Substitutions in a minibinder against L-threonylcarbamoyladenylate synthase

The target was L-threonylcarbamoyladenylate synthase.

Target sequence: MMDRIRQELENGGAVVLPTETVYGLFAKALDEKAVDHVYQLKRRPRDKALNLNIASLEDILHFSKNQPTYLQKLVETFLPGPLTIILEANDRVPYWVNSGLATVGFRMPSHPITLDLIRETGPLIGPSANISGQASGVTFNQILEDFDQEVLGLEDDAFLTGQDSTILDLSGDKVKILRQGAIKREDILARLPEISFEEE

Starting binder sequence: SEIERKKQKELEKLKKLVKEFEKYYKEGDEEKVRKVVRKAFEVLKKIRSYSPDQSEISEVIKDENFIKYMYTTD

Computed backbone of the complex, before any changes:
């Protein structure tokens, strides 16, 4: 099974992999045809930004610029984990990943097999494994039904919480919470009290 | 230069699209929001083709609802 998953990714296909939040539909982020395939499978509008799934701080630095001084400590404390961080993108980020925006989101999922695959293949996109506009599936069998049994993947329903990641925009002077997941402002400030959050 | 003029034309289009987005977003017109965002994607793609420097995109897109929409909805 794992050899088939690696081969599918290497061939520019998409695979369903578990994370600590929901299942993701993963493909090589730097392969435009692979990303196009994911949009088609999900029936996703060609307008939304995707995140880069990476396995190290070095990869985050490779694709971003003008990083905040607290970035290393934030990553070491909360990643891998259910946290998405948005940074200024450098020119290595293809337009088909971040929709040509000046920023890009990063995720480092904590599932050990998914993280190993990211290490092996390089950065992956991995939007939620659902038809766009429908609820995210939290069971592998529901996902197979949603995609008409046409997707390959790894089942690990027990690993998921079913709760989406917290999304932090770090690209401005103050941190903005774009989506609230399990990691809260209080959790962050307890470890990094120097961080200033934008007021609501 | 000609490239700079083309880029500024697309930046102006982007500014107008973000204003339209805000209007339709506040009205709750999801179909029009999606159409405007798709147009904005094509404009952003063109701007990226003229210049790797994305700082001007940040200057045009200051709308918090637009950025939140791009990163938080499926």
């Amino acid at each position: 099974m794992m050899d088939r998953i690696r081969q599918e990714l290497e061939n520019g296909g998409a695979v369903v992999l578990p994370t600590e939040t929901v299942y993701g539909l993963f493909a090589k982020a730097l392969d435009e045809k692979a990303v196009d395939h994911v949009y088609q499978l999900k029936r996703r509008p060609r307008d939304k930004a995707l995140n880069l799934n990476i396995a190290s701080l070095e990869d985050i630095l490779h694709f971003s610029k003008n990083q905040p001084t607290y970035l290393q400590k934030l990553v070491e404390t909360f990643l891998p984990g259910p946290l998405t961080i948005i940074l200024e993108a450098n020119d290595r980020v293809p337009y088909w990943v971040n929709s040509g925006l000046a920023t890009v989101g990063f995720r480092m999922p904590s599932h050990p097999i998914t993280l190993d695959l990211i290490r092996e293949t390089g950065p992956l996109i991995g939007p939620s494994a659902n038809i766009s506009g429908q609820a995210s599936g939290v069971t592998f069998n529901q996902i197979l039904e949603d995609f008409d049994q046409e997707v390959l993947g790894l089942e690990d329903d027990a690993f998921l919480t079913g709760q989406d990641s917290t999304i932090l925009d770090l690209s401005g002077d103050k941190v903005k919470i774009l989506r609230q997941g399990a990691i809260k402002r209080e959790d962050i400030l307890a470890r990094l009290p120097e961080i200033s959050f934008e007021e609501e | 230069s000609e490239i700079e003029r083309k880029k500024q034309k697309e930046l102006e289009k982007l500014k107008k699209l973000v204003k339209e987005f805000e209007k339709y977003y506040k009205e709750g017109d999801e179909e029009k929001v999606r159409k405007v965002v798709r147009k904005a994607f094509e404009v952003l793609k063109k701007i990226r083709s003229y210049s790797p420097d994305q700082s001007e995109i940040s200057e045009v897109i200051k709308d918090e609802n637009f950025i939140k929409y791009m990163y938080t909805t499926d």

Every structure here was predicted, and every statement about binding was computed from those structures rather than measured.

The first candidate combined Lys68→Tyr and Met70→Ile in the binder's fourth helix and was predicted to bind more weakly than the starting design. Tyr68 rested on target Leu178, which the lysine had only grazed. Ile70 kept the backbone hydrogen bond to target Ala49 and the contact with Leu101, but lost methionine's packing against target Asp47 and Lys48. The shorter, branched side chain may have lacked reach, though either substitution could have been responsible. The starting design remained the current lead.

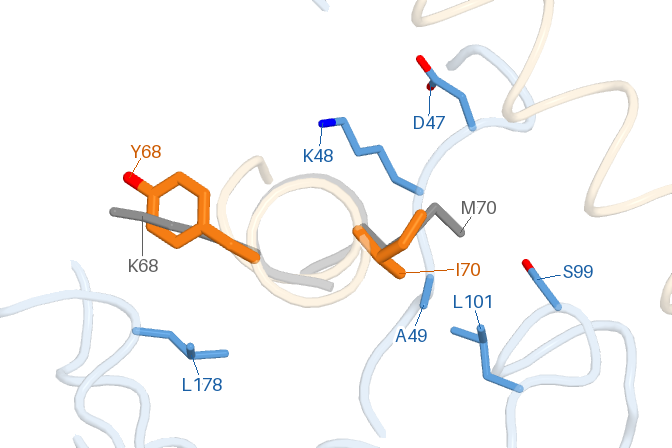
Met70→Ile and Lys68→Tyr near target Asp47, Lys48, Leu101 and Leu178, with old side chains gray, new ones orange and target residues blue. Each close-up shows one of several predicted models, with close polar atoms joined by dashes; the text counts only contacts that most of the models share.

Arg48→Ile, in the second helix, was disfavored by the calculation. Arginine had lain against target Tyr95 while hydrogen bonding to the backbone of target Val93. Isoleucine kept the packing, but its hydrocarbon side chain could not supply the bond, which probably explained the decline. It was not kept.

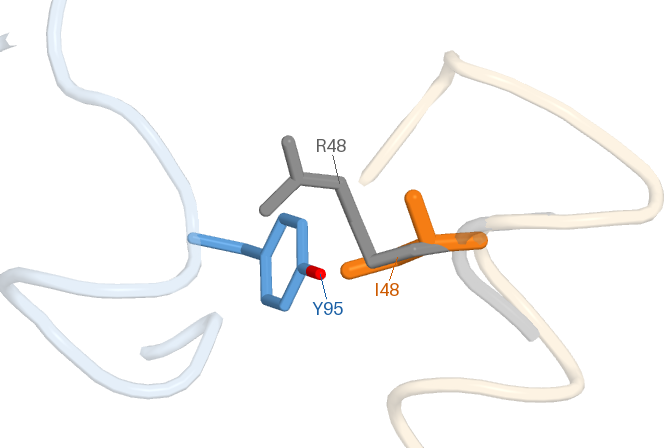
Arg48→Ile beside target Tyr95, with the old binder laid onto the new pose.

Ser58→Tyr, in the third helix, gave a better predicted binder. Serine had scarcely reached target Ala102. Tyrosine packed against target Glu88, Ala102, Thr103 and Ser171, and hydrogen bonded to both the backbone and side chain of Ser171. A large ring tipped with a hydroxyl seemed well suited to this partly polar patch. This candidate became the current lead.

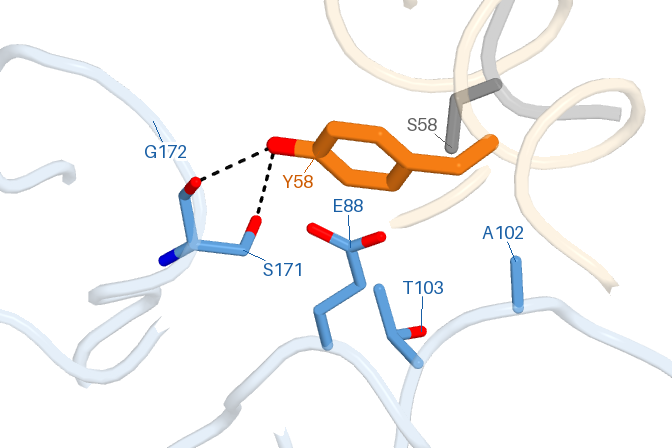
Ser58→Tyr among target Glu88, Ala102, Thr103 and Ser171.

Together, Phe41→Asn and Leu44→Gly in the second helix were predicted to be advantageous. Phenylalanine had packed on target Arg46, Asp47 and Ser99; asparagine stayed against Ser99 and hydrogen bonded to the Arg46 backbone. Glycine gave up most of leucine's contact with target Gly100. Elsewhere, binder Arg34 met target Asp47, and binder Gln54 bonded to target Asn98. Less bulk may have let the helix settle differently against the target's loops, but neither substitution could be credited alone. Both entered the current lead.

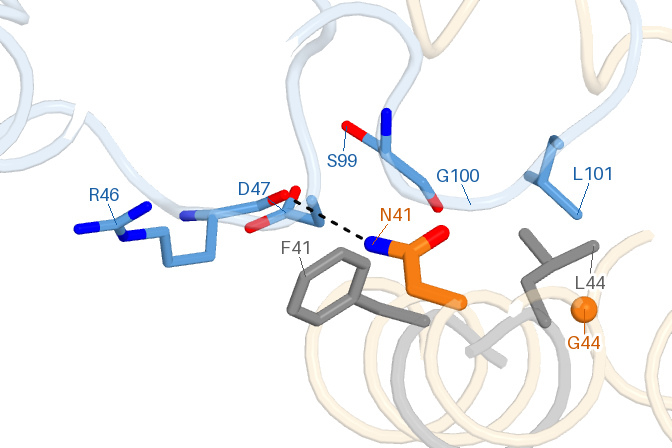
Phe41→Asn and Leu44→Gly near target Arg46, Asp47, Ser99 and Gly100.

Arg48→Ile was tried again on this background and was predicted to be severely damaging. The arginine had been hydrogen bonding to target Asn98 as well as the Val93 backbone, and packing on Tyr95 and Gly100. With isoleucine, no reliable binding arrangement emerged. The interface may have come to depend more on those bonds, and the current lead kept its arginine.

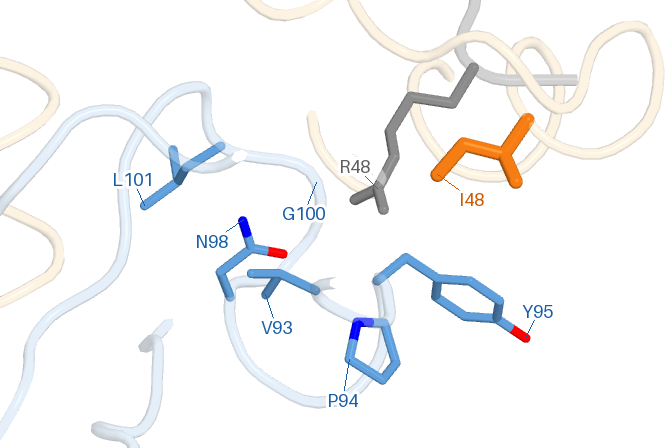
Arg48→Ile near target Val93, Tyr95, Asn98 and Gly100.

The candidate carrying Ser55→Asp, in the third helix, was a poorer predicted binder. Serine's hydrogen bond to target Lys65 became a salt bridge, but the new negative charge also sat close to target Glu88. Repulsion plausibly outweighed the attraction, whereas a neutral hydroxyl could accommodate both neighbors. Serine stayed.

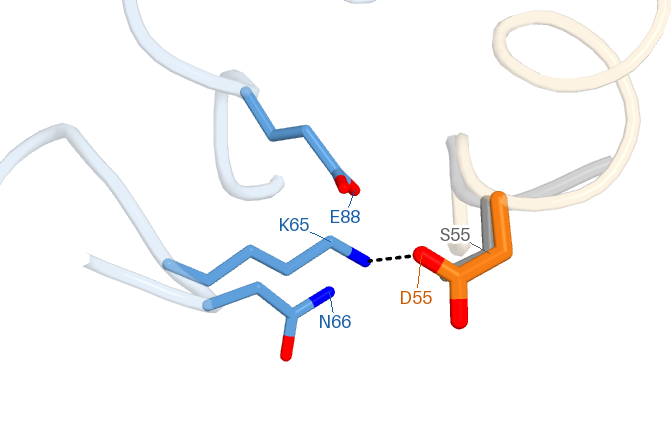
Ser55→Asp near target Lys65 and Glu88.

Thr73→Gly, in the binder's C-terminal tail, was predicted to be tolerated, with no clear change. Threonine had only brushed target Arg44 and Lys48, and glycine still brushed Lys48, so there was apparently little to lose. The current lead was unchanged.

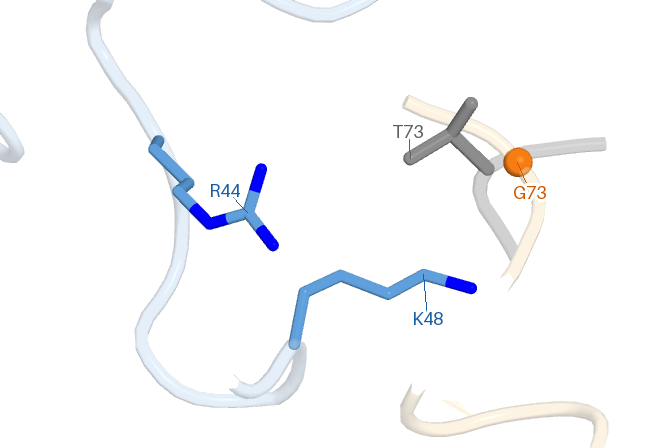
Thr73→Gly near target Arg44 and Lys48.

The calculation strongly disfavored Arg34→Met in the second helix. Arginine had packed against target Asp47, and the methionine candidate could not be placed on the target with confidence. Losing a positive charge near an aspartate may have mattered, but no salt bridge had been modelled there, and the contacts did not explain so large an effect. Arg34 was retained.

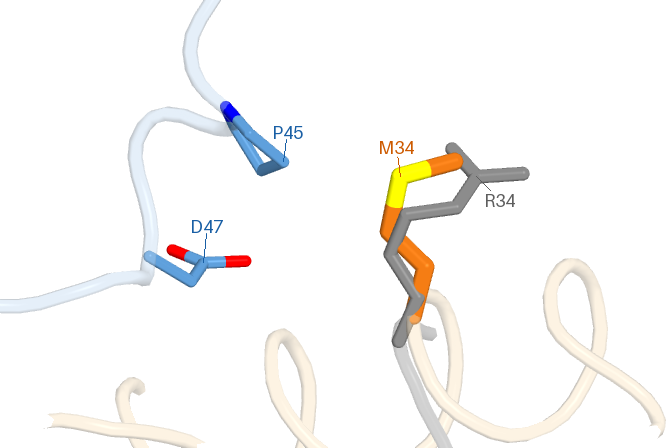
Arg34→Met near target Pro45 and Asp47.

Ala40→Gln in the second helix, paired with Lys68→Leu in the fourth, was predicted to bind far more weakly. Alanine had lain at the fringe of target Leu101, and lysine against target Leu178. The candidate yielded no trustworthy complex, so its new contacts were unknown. Glutamine might have crowded a small site, or leucine might have been a poor replacement for a long, charged side chain. Neither was adopted.

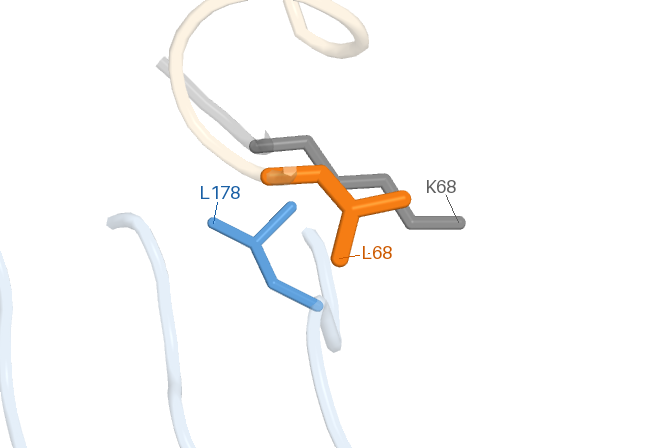
Lys68→Leu beside target Leu178.

Lys68→Arg on its own left predicted binding about the same. Arginine preserved the positive charge and the packing on target Leu178, and added hydrogen bonds to the backbone of target Ile177 and Leu178. Meanwhile, binder Ile67 lost contact with target Thr103. The extra bonds brought no evident net benefit, and the current lead kept lysine.

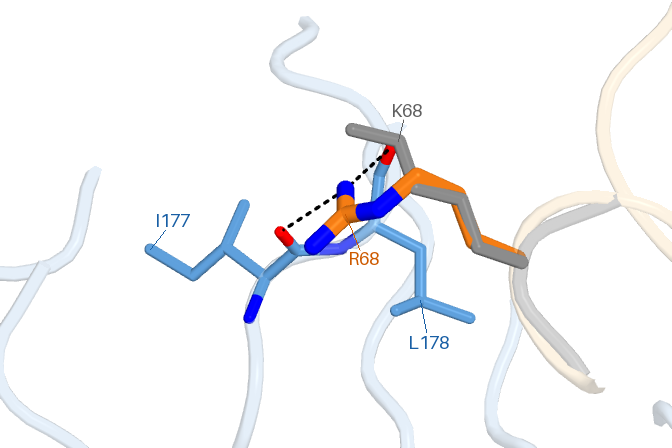
Lys68→Arg beside target Ile177 and Leu178.

The pair Arg48→Lys and Met70→Arg was predicted to be tolerated, neither better nor worse. Lys48 of the binder retained the bond to the target's Val93 backbone but lost the contacts with Tyr95, Asn98 and Gly100. Arg70 kept methionine's contacts with target Ala49 and Leu101 and added hydrogen bonds to the backbone of Asn98 and Leu101. Gains at one position may have offset losses at the other. The pair was not carried forward.

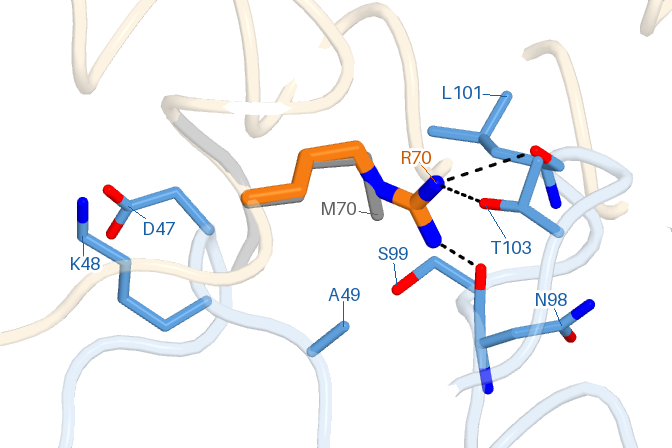
Met70→Arg near target Ala49, Asn98 and Leu101.

A candidate with Pro52→His, Gln54→Leu and Phe66→Leu was predicted to bind more tightly. In the loop before the third helix, histidine packed on and hydrogen bonded to target Asp91, which proline had hardly reached. Within that helix, Leu54 gave up glutamine's bonds to target Asn90 and Asn98, but extended its packing from Ala102 to Ala89 and Asp91. In the fourth helix, Leu66 largely withdrew from target Leu101. A closer fit around Asp91 may have been the benefit, although the individual contributions were not separated. This became the current lead.

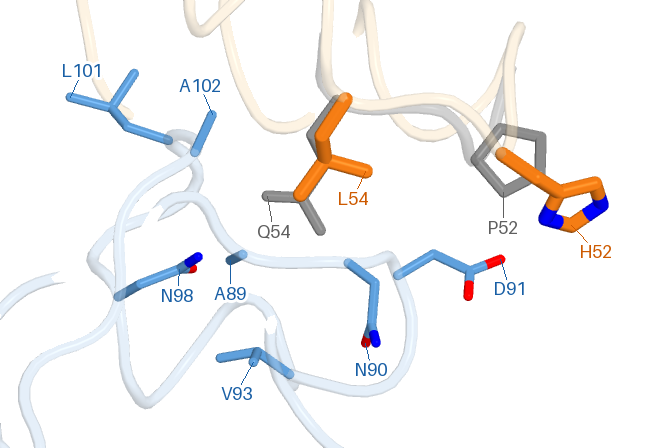
Gln54→Leu and Pro52→His near target Ala89, Asn90, Asp91, Asn98 and Ala102.

Asn41→Phe, His52→Pro and Tyr58→Ser, all returns to starting residues, produced a much poorer predicted binder. Phe41 packed on target Tyr95 and Ser99 but lacked the bond asparagine had been making to the Ser99 backbone. Pro52 lost the bond to target Asp91, and Ser58 lost the packing and bonding around target Thr103 and Ser171. Since tyrosine had helped on its own, its removal probably accounted for part of the decline. The current lead stood.

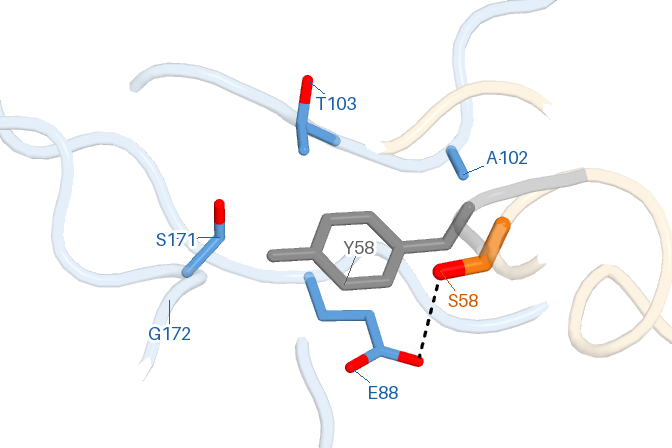
Tyr58→Ser among target Glu88, Ala102, Thr103 and Ser171.

Combining Arg38→Glu, Leu54→Gln and Lys68→Phe was predicted to be highly damaging, and no dependable complex was obtained. Arg38, in the second helix, had lightly touched target Arg46 and Asp47; Leu54 had covered target Ala89, Asp91 and Ala102; and Lys68 had rested on target Leu178. Glutamine at 54 had served in earlier leads, so suspicion fell more on the charge reversal near Asp47 or the aromatic ring at 68. None was kept.

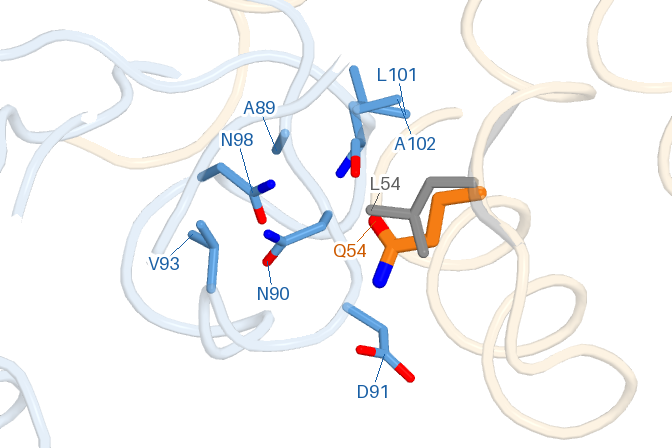
Leu54→Gln near target Ala89, Asp91 and Ala102, with the candidate laid onto the earlier design's pose.

With Arg48→Glu, the binder was expected to bind far more weakly. Arginine had packed on target Tyr95 and bonded to Asn98 and the Val93 backbone, whereas glutamate left the binding arrangement uncertain. A carboxylate cannot donate a hydrogen bond to a backbone carbonyl. Together with the isoleucine and lysine candidates, this suggested a need for a long, positively charged donor. Arginine remained.

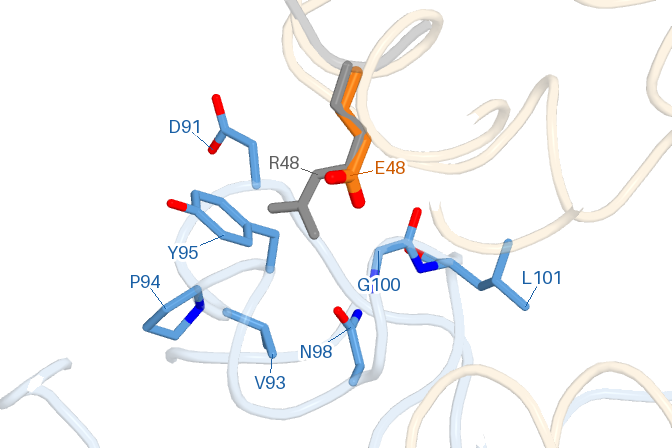
Arg48→Glu near target Val93, Tyr95 and Asn98, with the candidate laid onto the earlier design's pose.

Lys45→Glu in the second helix and Ile61→Met in the third were jointly disfavored by the calculation. Position 45 still packed on target Tyr95, and position 61 on target Leu101, so the direct contacts offered little explanation. Nearby, binder Ile57 lost target Leu101 and binder Ile67 lost target Ile86 and Thr103, although binder Tyr71 gained Leu101. The hydrophobic packing may have loosened overall, and the current lead was retained.

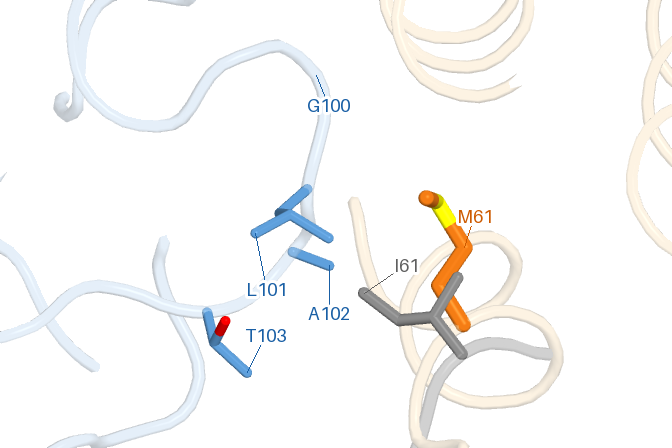
Ile61→Met near target Leu101, Ala102 and Thr103.

Arg34→Gln with Leu54→Phe was strongly disfavored by the calculation. Arginine had lain against target Asp47 and leucine against target Ala89, Asp91 and Ala102, but the candidate had no credible placement. Phenylalanine may have been too bulky, yet the earlier methionine result suggested that losing Arg34 could have been enough. Both substitutions were discarded.

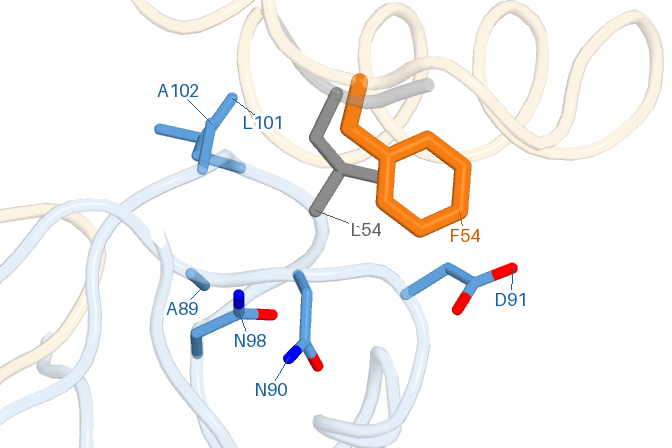
Leu54→Phe near target Ala89, Asp91 and Ala102, with the candidate laid onto the earlier design's pose.

The best design overall carried Phe41→Asn, Leu44→Gly, Pro52→His, Gln54→Leu, Ser58→Tyr and Phe66→Leu. It was a far better predicted binder than the starting design, with a confidently modelled interface.

Final binder sequence: SEIERKKQKELEKLKKLVKEFEKYYKEGDEEKVRKVVRKANEVGKKIRSYSHDLSEIYEVIKDENLIKYMYTTD

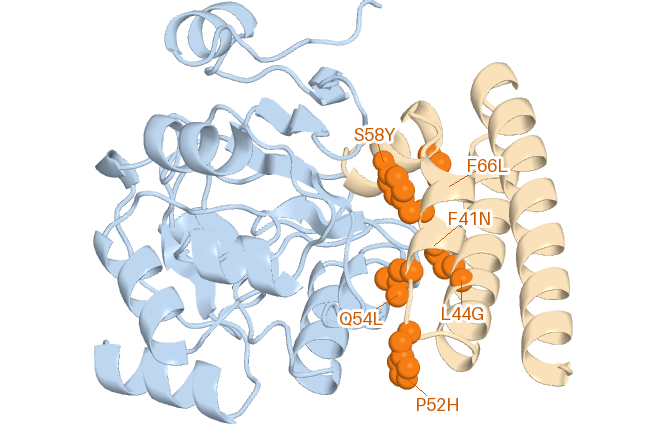
The whole final complex, with the target pale blue, the binder pale orange and side chains that differ from the start as orange spheres.

The predictions favored a binder that combined packing with well-placed hydrogen bonds. The clearest individual preferences were tyrosine at 58, reaching target Glu88, Thr103 and Ser171; arginine at 48, against target Val93, Tyr95 and Asn98; arginine at 34, beside target Asp47; and neutral serine at 55, between target Lys65 and Glu88. Asn41 with Gly44, and His52 with Leu54 and Leu66, were favored as groups. Binder Ile57, Ile61, Ile67, Met70 and Tyr71 supplied modelled packing across target Ala49, Ile86 and Leu101 to Thr103, though none was tested alone. Position 68 accepted lysine or arginine, and position 73 did not need a side chain.

The calculations argued against isoleucine or glutamate at 48, methionine at 34, and aspartate at 55, where a salt bridge came with a like-charged neighbor. Hydrophobic or aromatic residues at 68 and phenylalanine at 54 also merited caution, although they appeared only alongside other substitutions.